Reviewing a minibinder against a MarR family regulator

This site on a bacterial MarR family EPS-associated transcriptional regulator mixes aromatic and aliphatic side chains with many lysines and arginines. A binder faces the problem of covering greasy surface while accommodating the positive charges beside it.

Target sequence: MEFSEKSFQILDALDRQEIFSQRQLAEHSGVSRSQVNYLLKRLFKKGLVKIKNFQNSPNKRAYLYLLTPKGAEAKSRLAVKFVRAKLEEYEGLRTVLAERLAAIEKKGHFRFIFVGPGNVKELMDSVVKERSLKLILAGHCKNLNDLKEINPESFDVALIFDDQPEGVNEIGESLRLPGNKILPLW

Starting minibinder, 63 residues: MNPFLRRLRAAARQSKTVDEFMDKLYEIATNEELADIFEGMSDDEFDEFNDIGEDVIDEYGNQ

Predicted starting complex, target first:
Amino acid sequence: MEFSEKSFQILDALDRQEIFSQRQLAEHSGVSRSQVNYLLKRLFKKGLVKIKNFQNSPNKRAYLYLLTPKGAEAKSRLAVKFVRAKLEEYEGLRTVLAERLAAIEKKGHFRFIFVGPGNVKELMDSVVKERSLKLILAGHCKNLNDLKEINPESFDVALIFDDQPEGVNEIGESLRLPGNKILPLW
Amino acid sequence: MNPFLRRLRAAARQSKTVDEFMDKLYEIATNEELADIFEGMSDDEFDEFNDIGEDVIDEYGNQ
């Protein structure tokens, strides 16, 4: 079996806290209950996990799942792979965003309003700077309705980060903006 | 029925505390033996193993 992101999450949860059931392990690892069942059996088979022997223990809990020394070592090796995989996913996201923003600039759109959370704004700023794009942030709105308060002449395009795409169309029609002036960011 | 799970359910019925149940589990199998037993279990059987432990905790864990 390949070690996966989910195997790391399970081992990490076991290392950080006392776990007495598959339900708790699923909650603390963020891995689904069915995947916990499957992976936990395999981790036992590999000698990475064991059940604590409670002989003469005052602990009143039935099963306590523990990392073995081999399990702790495996978790440490998997931590690097986990972080590397997440960084690769992030770099892929930055590339897609950079291509999107470059295409907007190529159409002659330079002054933009961003609608969405501040962390996505920071990502956009970082990509614009990294790729030496000429785009300029003319304003930032947290909510789509705030766009109503912006002078339409002050920007070339509004870029929207919203998981409700029907709302974007409705606002564009309500403000009588051209379809090419209000766009989803992705 | 899985013979290990039958023994484990019997241990749960015979036990009045979590400590007593865990003592009986370790009389049935060592950790090395458990790893082999778990490998041979279906997903449903391993769920039953976990459910037995949770039922014992629910019955006696806060006494």

Nothing was measured in the laboratory, so all structures and binding effects described here are computed predictions.

The first variant changed binder D to V at position 19 and Y to F at position 26. Within helix 2, D19 had no stable contact, while Y26 hydrogen-bonded to the backbone of target I51. Predicted binding improved, and the pair became the current lead. V19 made no lasting contact, but F26 lay against target I51, K52 and N53. Ring packing may have outweighed the lost hydrogen bond, although neither mutation was tried alone.

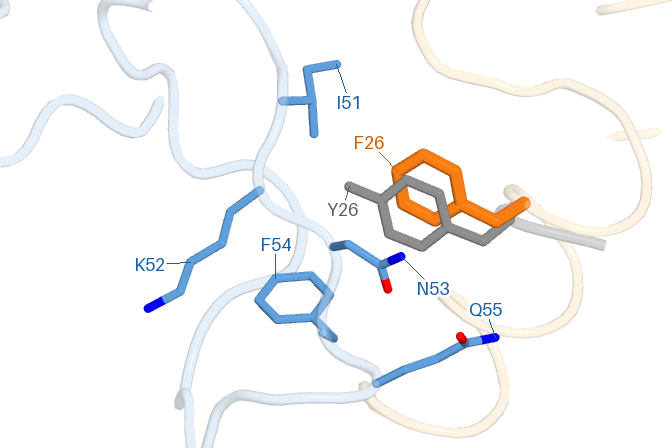
Y to F at position 26, with the old side chain gray, the new one orange and target residues including I51, K52 and N53 blue. The close-ups each come from a single predicted structure, whose polar contacts are dashed; only those that persist from model to model count as bonds in the text.

Next came L to F at position 8 and F to S at position 38. Binder L8, in helix 1, grazed target Y63, and F38, in helix 3, rested on target F44 and I51. The modelled interaction became far weaker. The binder could not be placed reliably, plausibly because serine left that hydrophobic patch uncovered, though added bulk at position 8 may have contributed.

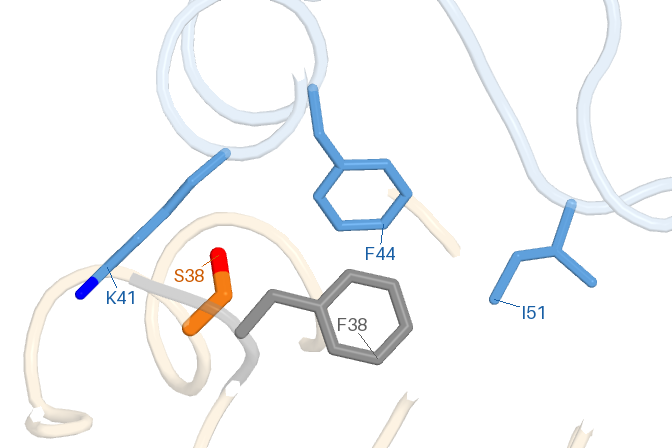
F to S at position 38, near target K41, F44 and I51.

Another variant combined A to E at position 35 with D to W at position 36, both in helix 3. Binder A35 sat against target F44, and D36 formed a salt bridge with target K45. The pair was predicted to be strongly deleterious. No dependable pose emerged, and one possible cause was a charge pressed against the target's ring.

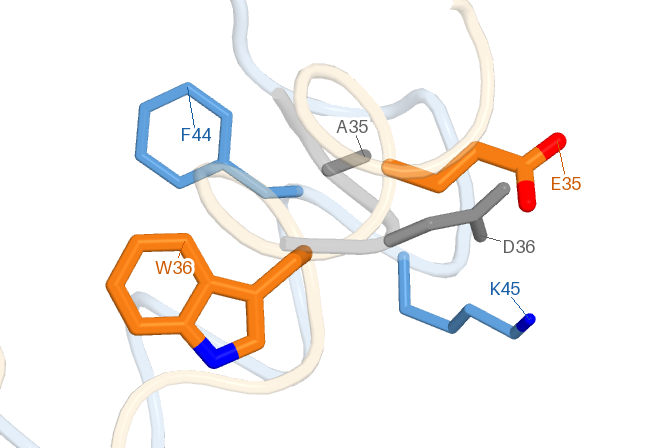
A to E at position 35 and D to W at position 36, overlaid on the earlier pose beside target F44 and K45.

In helix 4, F to S at position 49 accompanied E to D at position 54. Binder F49 contacted target I51 and Y63, with a backbone hydrogen bond to the latter, while E54 hydrogen-bonded to target S21. This variant was predicted to bind far worse. Its placement was uncertain, perhaps reflecting lost aromatic packing, the shorter acid's reach, or both.

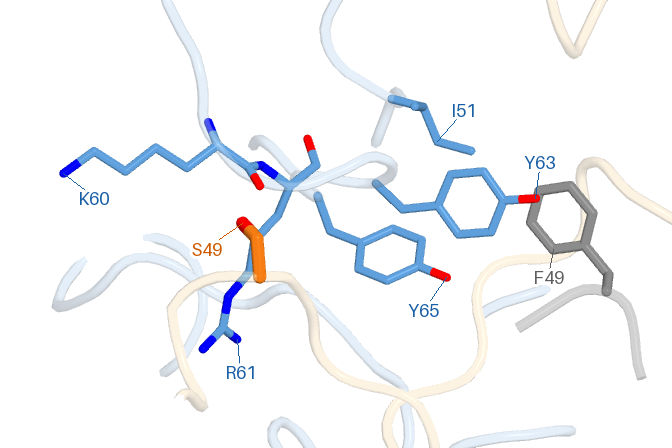
F to S at position 49, overlaid on the earlier pose near target I51, Y63 and Y65.

F to E at position 38 was then paired with M to D at position 41. Binder F38 covered target F44 and I51, and the loop residue M41 made a backbone hydrogen bond to target K41. Predicted binding fell sharply, leaving no trustworthy arrangement. Any attraction to the target's lysines apparently could not repay the loss of two hydrophobic side chains.

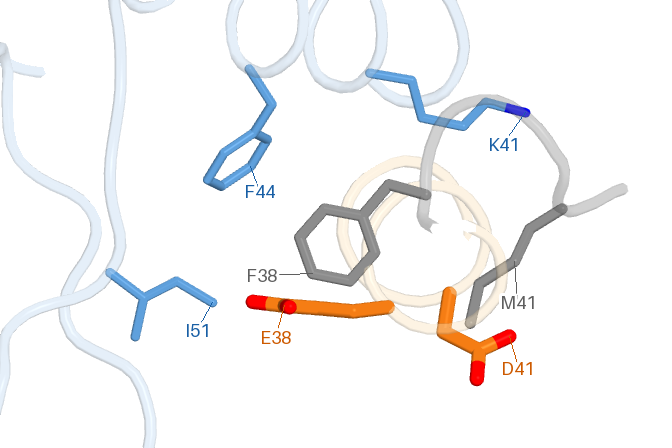
F to E at position 38 and M to D at position 41, overlaid on the earlier pose near target K41, F44 and I51.

A single mutation, F to Y at position 49, added a hydroxyl to the ring lying against target I51 and Y63. It was predicted to be highly deleterious. New contacts could not be assigned, but the result suggested a snug environment with no room or suitable partner for the hydroxyl.

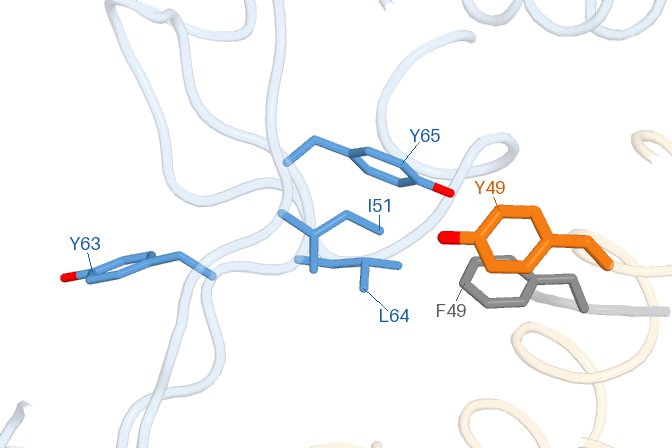
F to Y at position 49, near target I51, Y63 and Y65.

A to D at position 35 altered only the small residue facing target F44. The modelled interaction weakened greatly, with no convincing pose. Together with the earlier glutamate variant, this suggested that the position tolerated acids poorly, whether through charge, size or reduced helix stability.

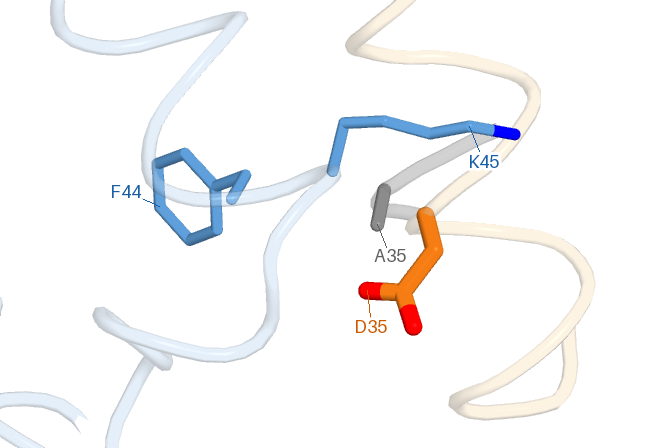
A to D at position 35, overlaid on the earlier pose beside target F44 and K45.

Helix 4 next received D to N at position 43 and I to E at position 57. Binder D43 touched target N37, made a backbone hydrogen bond to it and formed a salt bridge with target K41; binder I57 leaned on target R61 and A62. Predicted binding was greatly reduced. Without a reliable structure, the effects of removing one charge and adding another could not be separated.

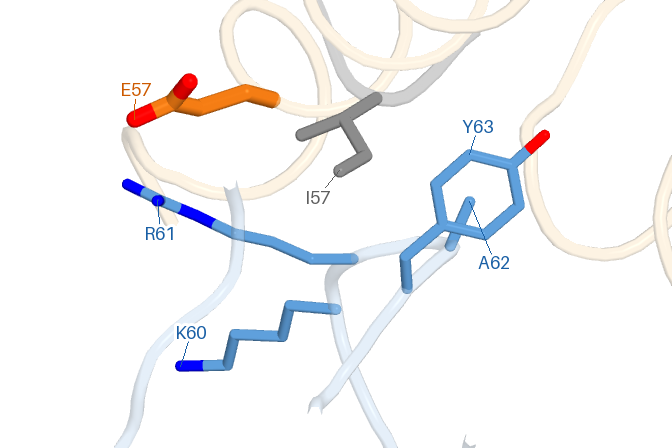
I to E at position 57, overlaid on the earlier pose near target K60, R61 and A62.

Three mutations followed together: F to Y at position 26, F to R at position 38 and I to Q at position 57. The original residues touched, respectively, target I51 through N53, F44 and I51, and R61 and A62. The combination was predicted to bind much worse, and its geometry was unresolved. Arginine was a plausible culprit, replacing a hydrophobic contact with positive charge near target lysines.

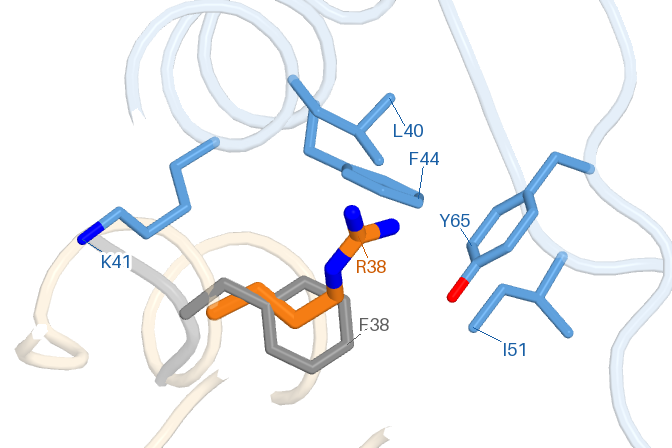
F to R at position 38, overlaid on the earlier pose near target K41, F44 and I51.

Another variant carried D to L at position 23, L to P at position 25 and E to Q at position 39. Binder D23 brushed target Q55, L25 met target Y63, and E39 lay along target K45 in a salt bridge. Predicted binding dropped steeply, with no credible complex. Proline may have disrupted helix 2, while glutamine gave up the charge pairing.

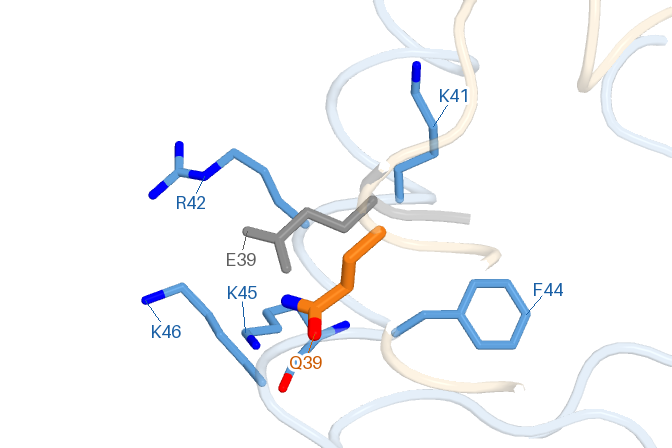
E to Q at position 39, overlaid on the earlier pose near target F44 and K45.

D to H at position 36 replaced the other acid paired with target K45. Predicted binding was essentially unchanged, and the current lead was retained. H36 found no persistent partner, and contacts of binder L25, A35 and F38 with target Y63, F44 and I51, respectively, also lapsed. This salt bridge therefore seemed dispensable; the contacts did not explain why the other losses cost so little.

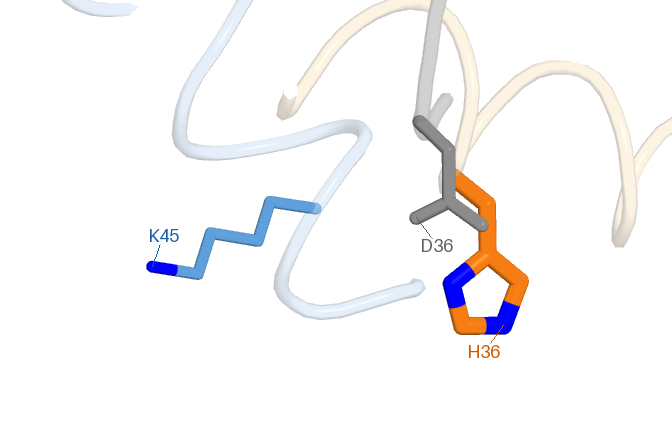
D to H at position 36, beside target K45.

E to L at position 39 was combined with N to L at position 50. Binder E39 paired with target K45, while N50, in helix 4, touched target Q22 and hydrogen-bonded to target Y65. The modelled interaction was much weaker and its pose doubtful. Leucine could preserve neither polar interaction, so either loss might have mattered.

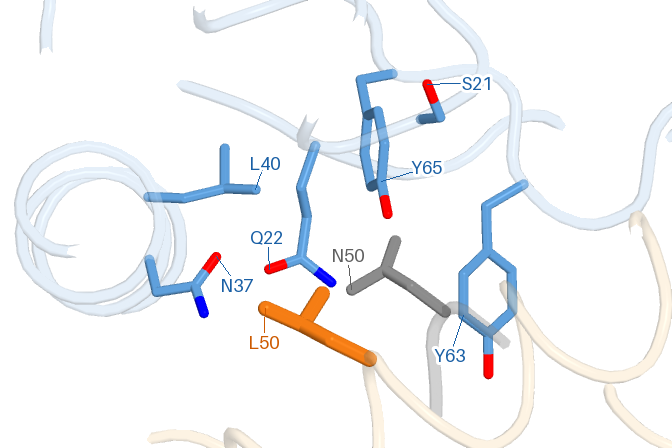
N to L at position 50, near target Q22 and Y65.

E to L at position 39 reappeared with M to E at position 1 and N to E at position 31. Binder E39 engaged target K45, M1 had no regular partner, and N31, in helix 3, touched target K50 and hydrogen-bonded to the target's I51 backbone. The set was predicted to be severely deleterious, yielding no settled placement. Besides the missing salt bridge, glutamate's inability to donate a side-chain hydrogen bond at position 31 may have hurt.

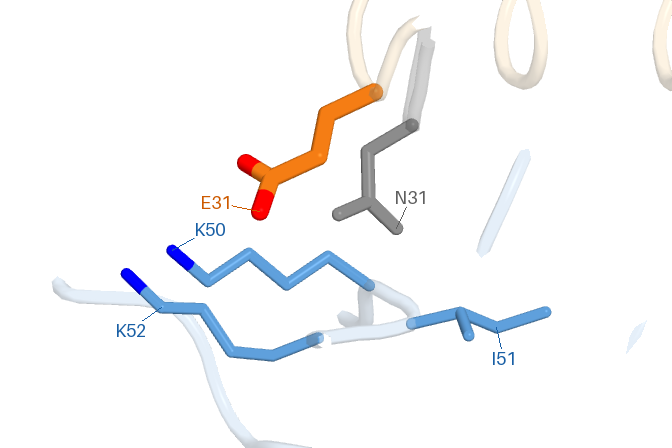
N to E at position 31, near target K50, I51 and K52.

D to P at position 43 replaced the acid contacting target N37 and K41. This was predicted to be beneficial and was carried into the current lead. P43 kept the backbone hydrogen bond to target N37 and lost the salt bridge, while binder F38 gained contact with target K41, and binder D58 with target K60. Proline often suits the start of a helix and may have steadied helix 4.

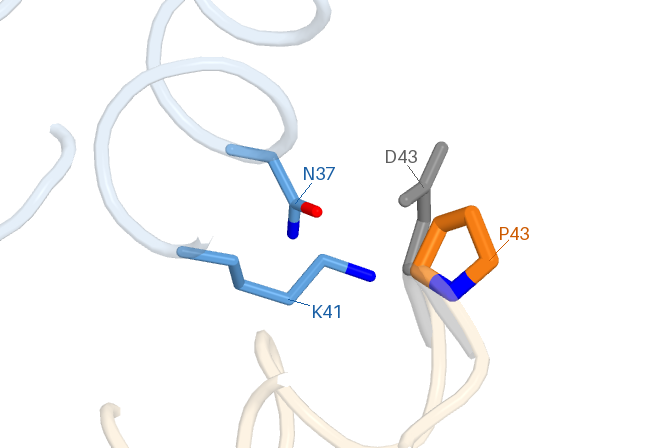
D to P at position 43, beside target N37 and K41.

Onto that lead went E to D at position 39, I to N at position 57 and Y to F at position 60. Binder E39 paired with target K45, I57 now only skimmed target K60, and Y60 had no consistent contact. The variant was predicted to bind better, and all three mutations were kept. D39 preserved the salt bridge, F60 remained unengaged, and N57 nestled against target R61 and A62, hydrogen-bonding to the latter's backbone. Binder G61 and N62 gained hydrogen bonds to target R61, although the newly acquired F38 and D58 contacts disappeared. The added polar network probably helped, but no mutation was isolated.

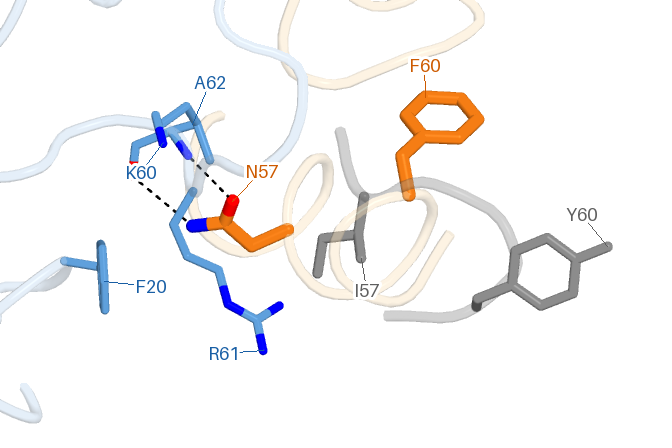
I to N at position 57 and Y to F at position 60, near target F20, K60, R61 and A62.

This was the best design overall, predicted to bind far better than the start through a confidently modelled interface. It carried V19, F26, D39, P43, N57 and F60, with V19 now touching target P58.

Final sequence: MNPFLRRLRAAARQSKTVVEFMDKLFEIATNEELADIFDGMSPDEFDEFNDIGEDVNDEFGNQ

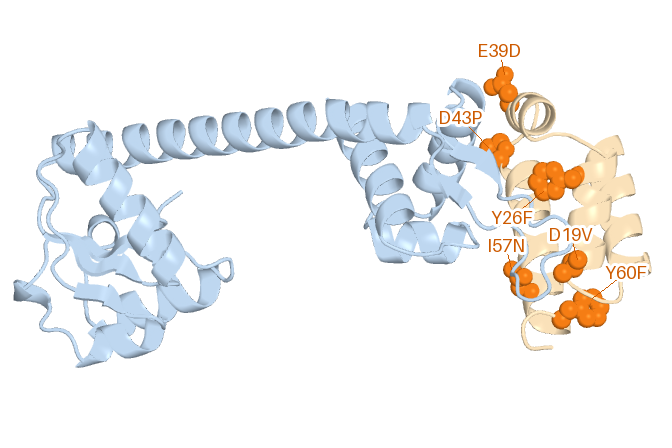
The final complex, with the target pale blue, the binder pale orange and side chains that differ from the start as orange spheres.

Overall, the predictions favored a hydrophobic centre: binder F38, F49 and a small A35 over target F44, I51 and Y63, with F26 alongside. Binder V18, F21, M22 and F46 also supplied packing but were never varied. Around that centre, the favored design had an acid at position 39 for target K45, proline at 43, and hydrogen-bonding asparagines at 31, 50 and 57, while its D47 and E54 paired with target R33 and R23. The clearest things to avoid were aspartate at binder position 35 and tyrosine at 49. Combined mutations also argued, less directly, against polar or charged residues at 38, neutral residues at 39 and proline within helix 2.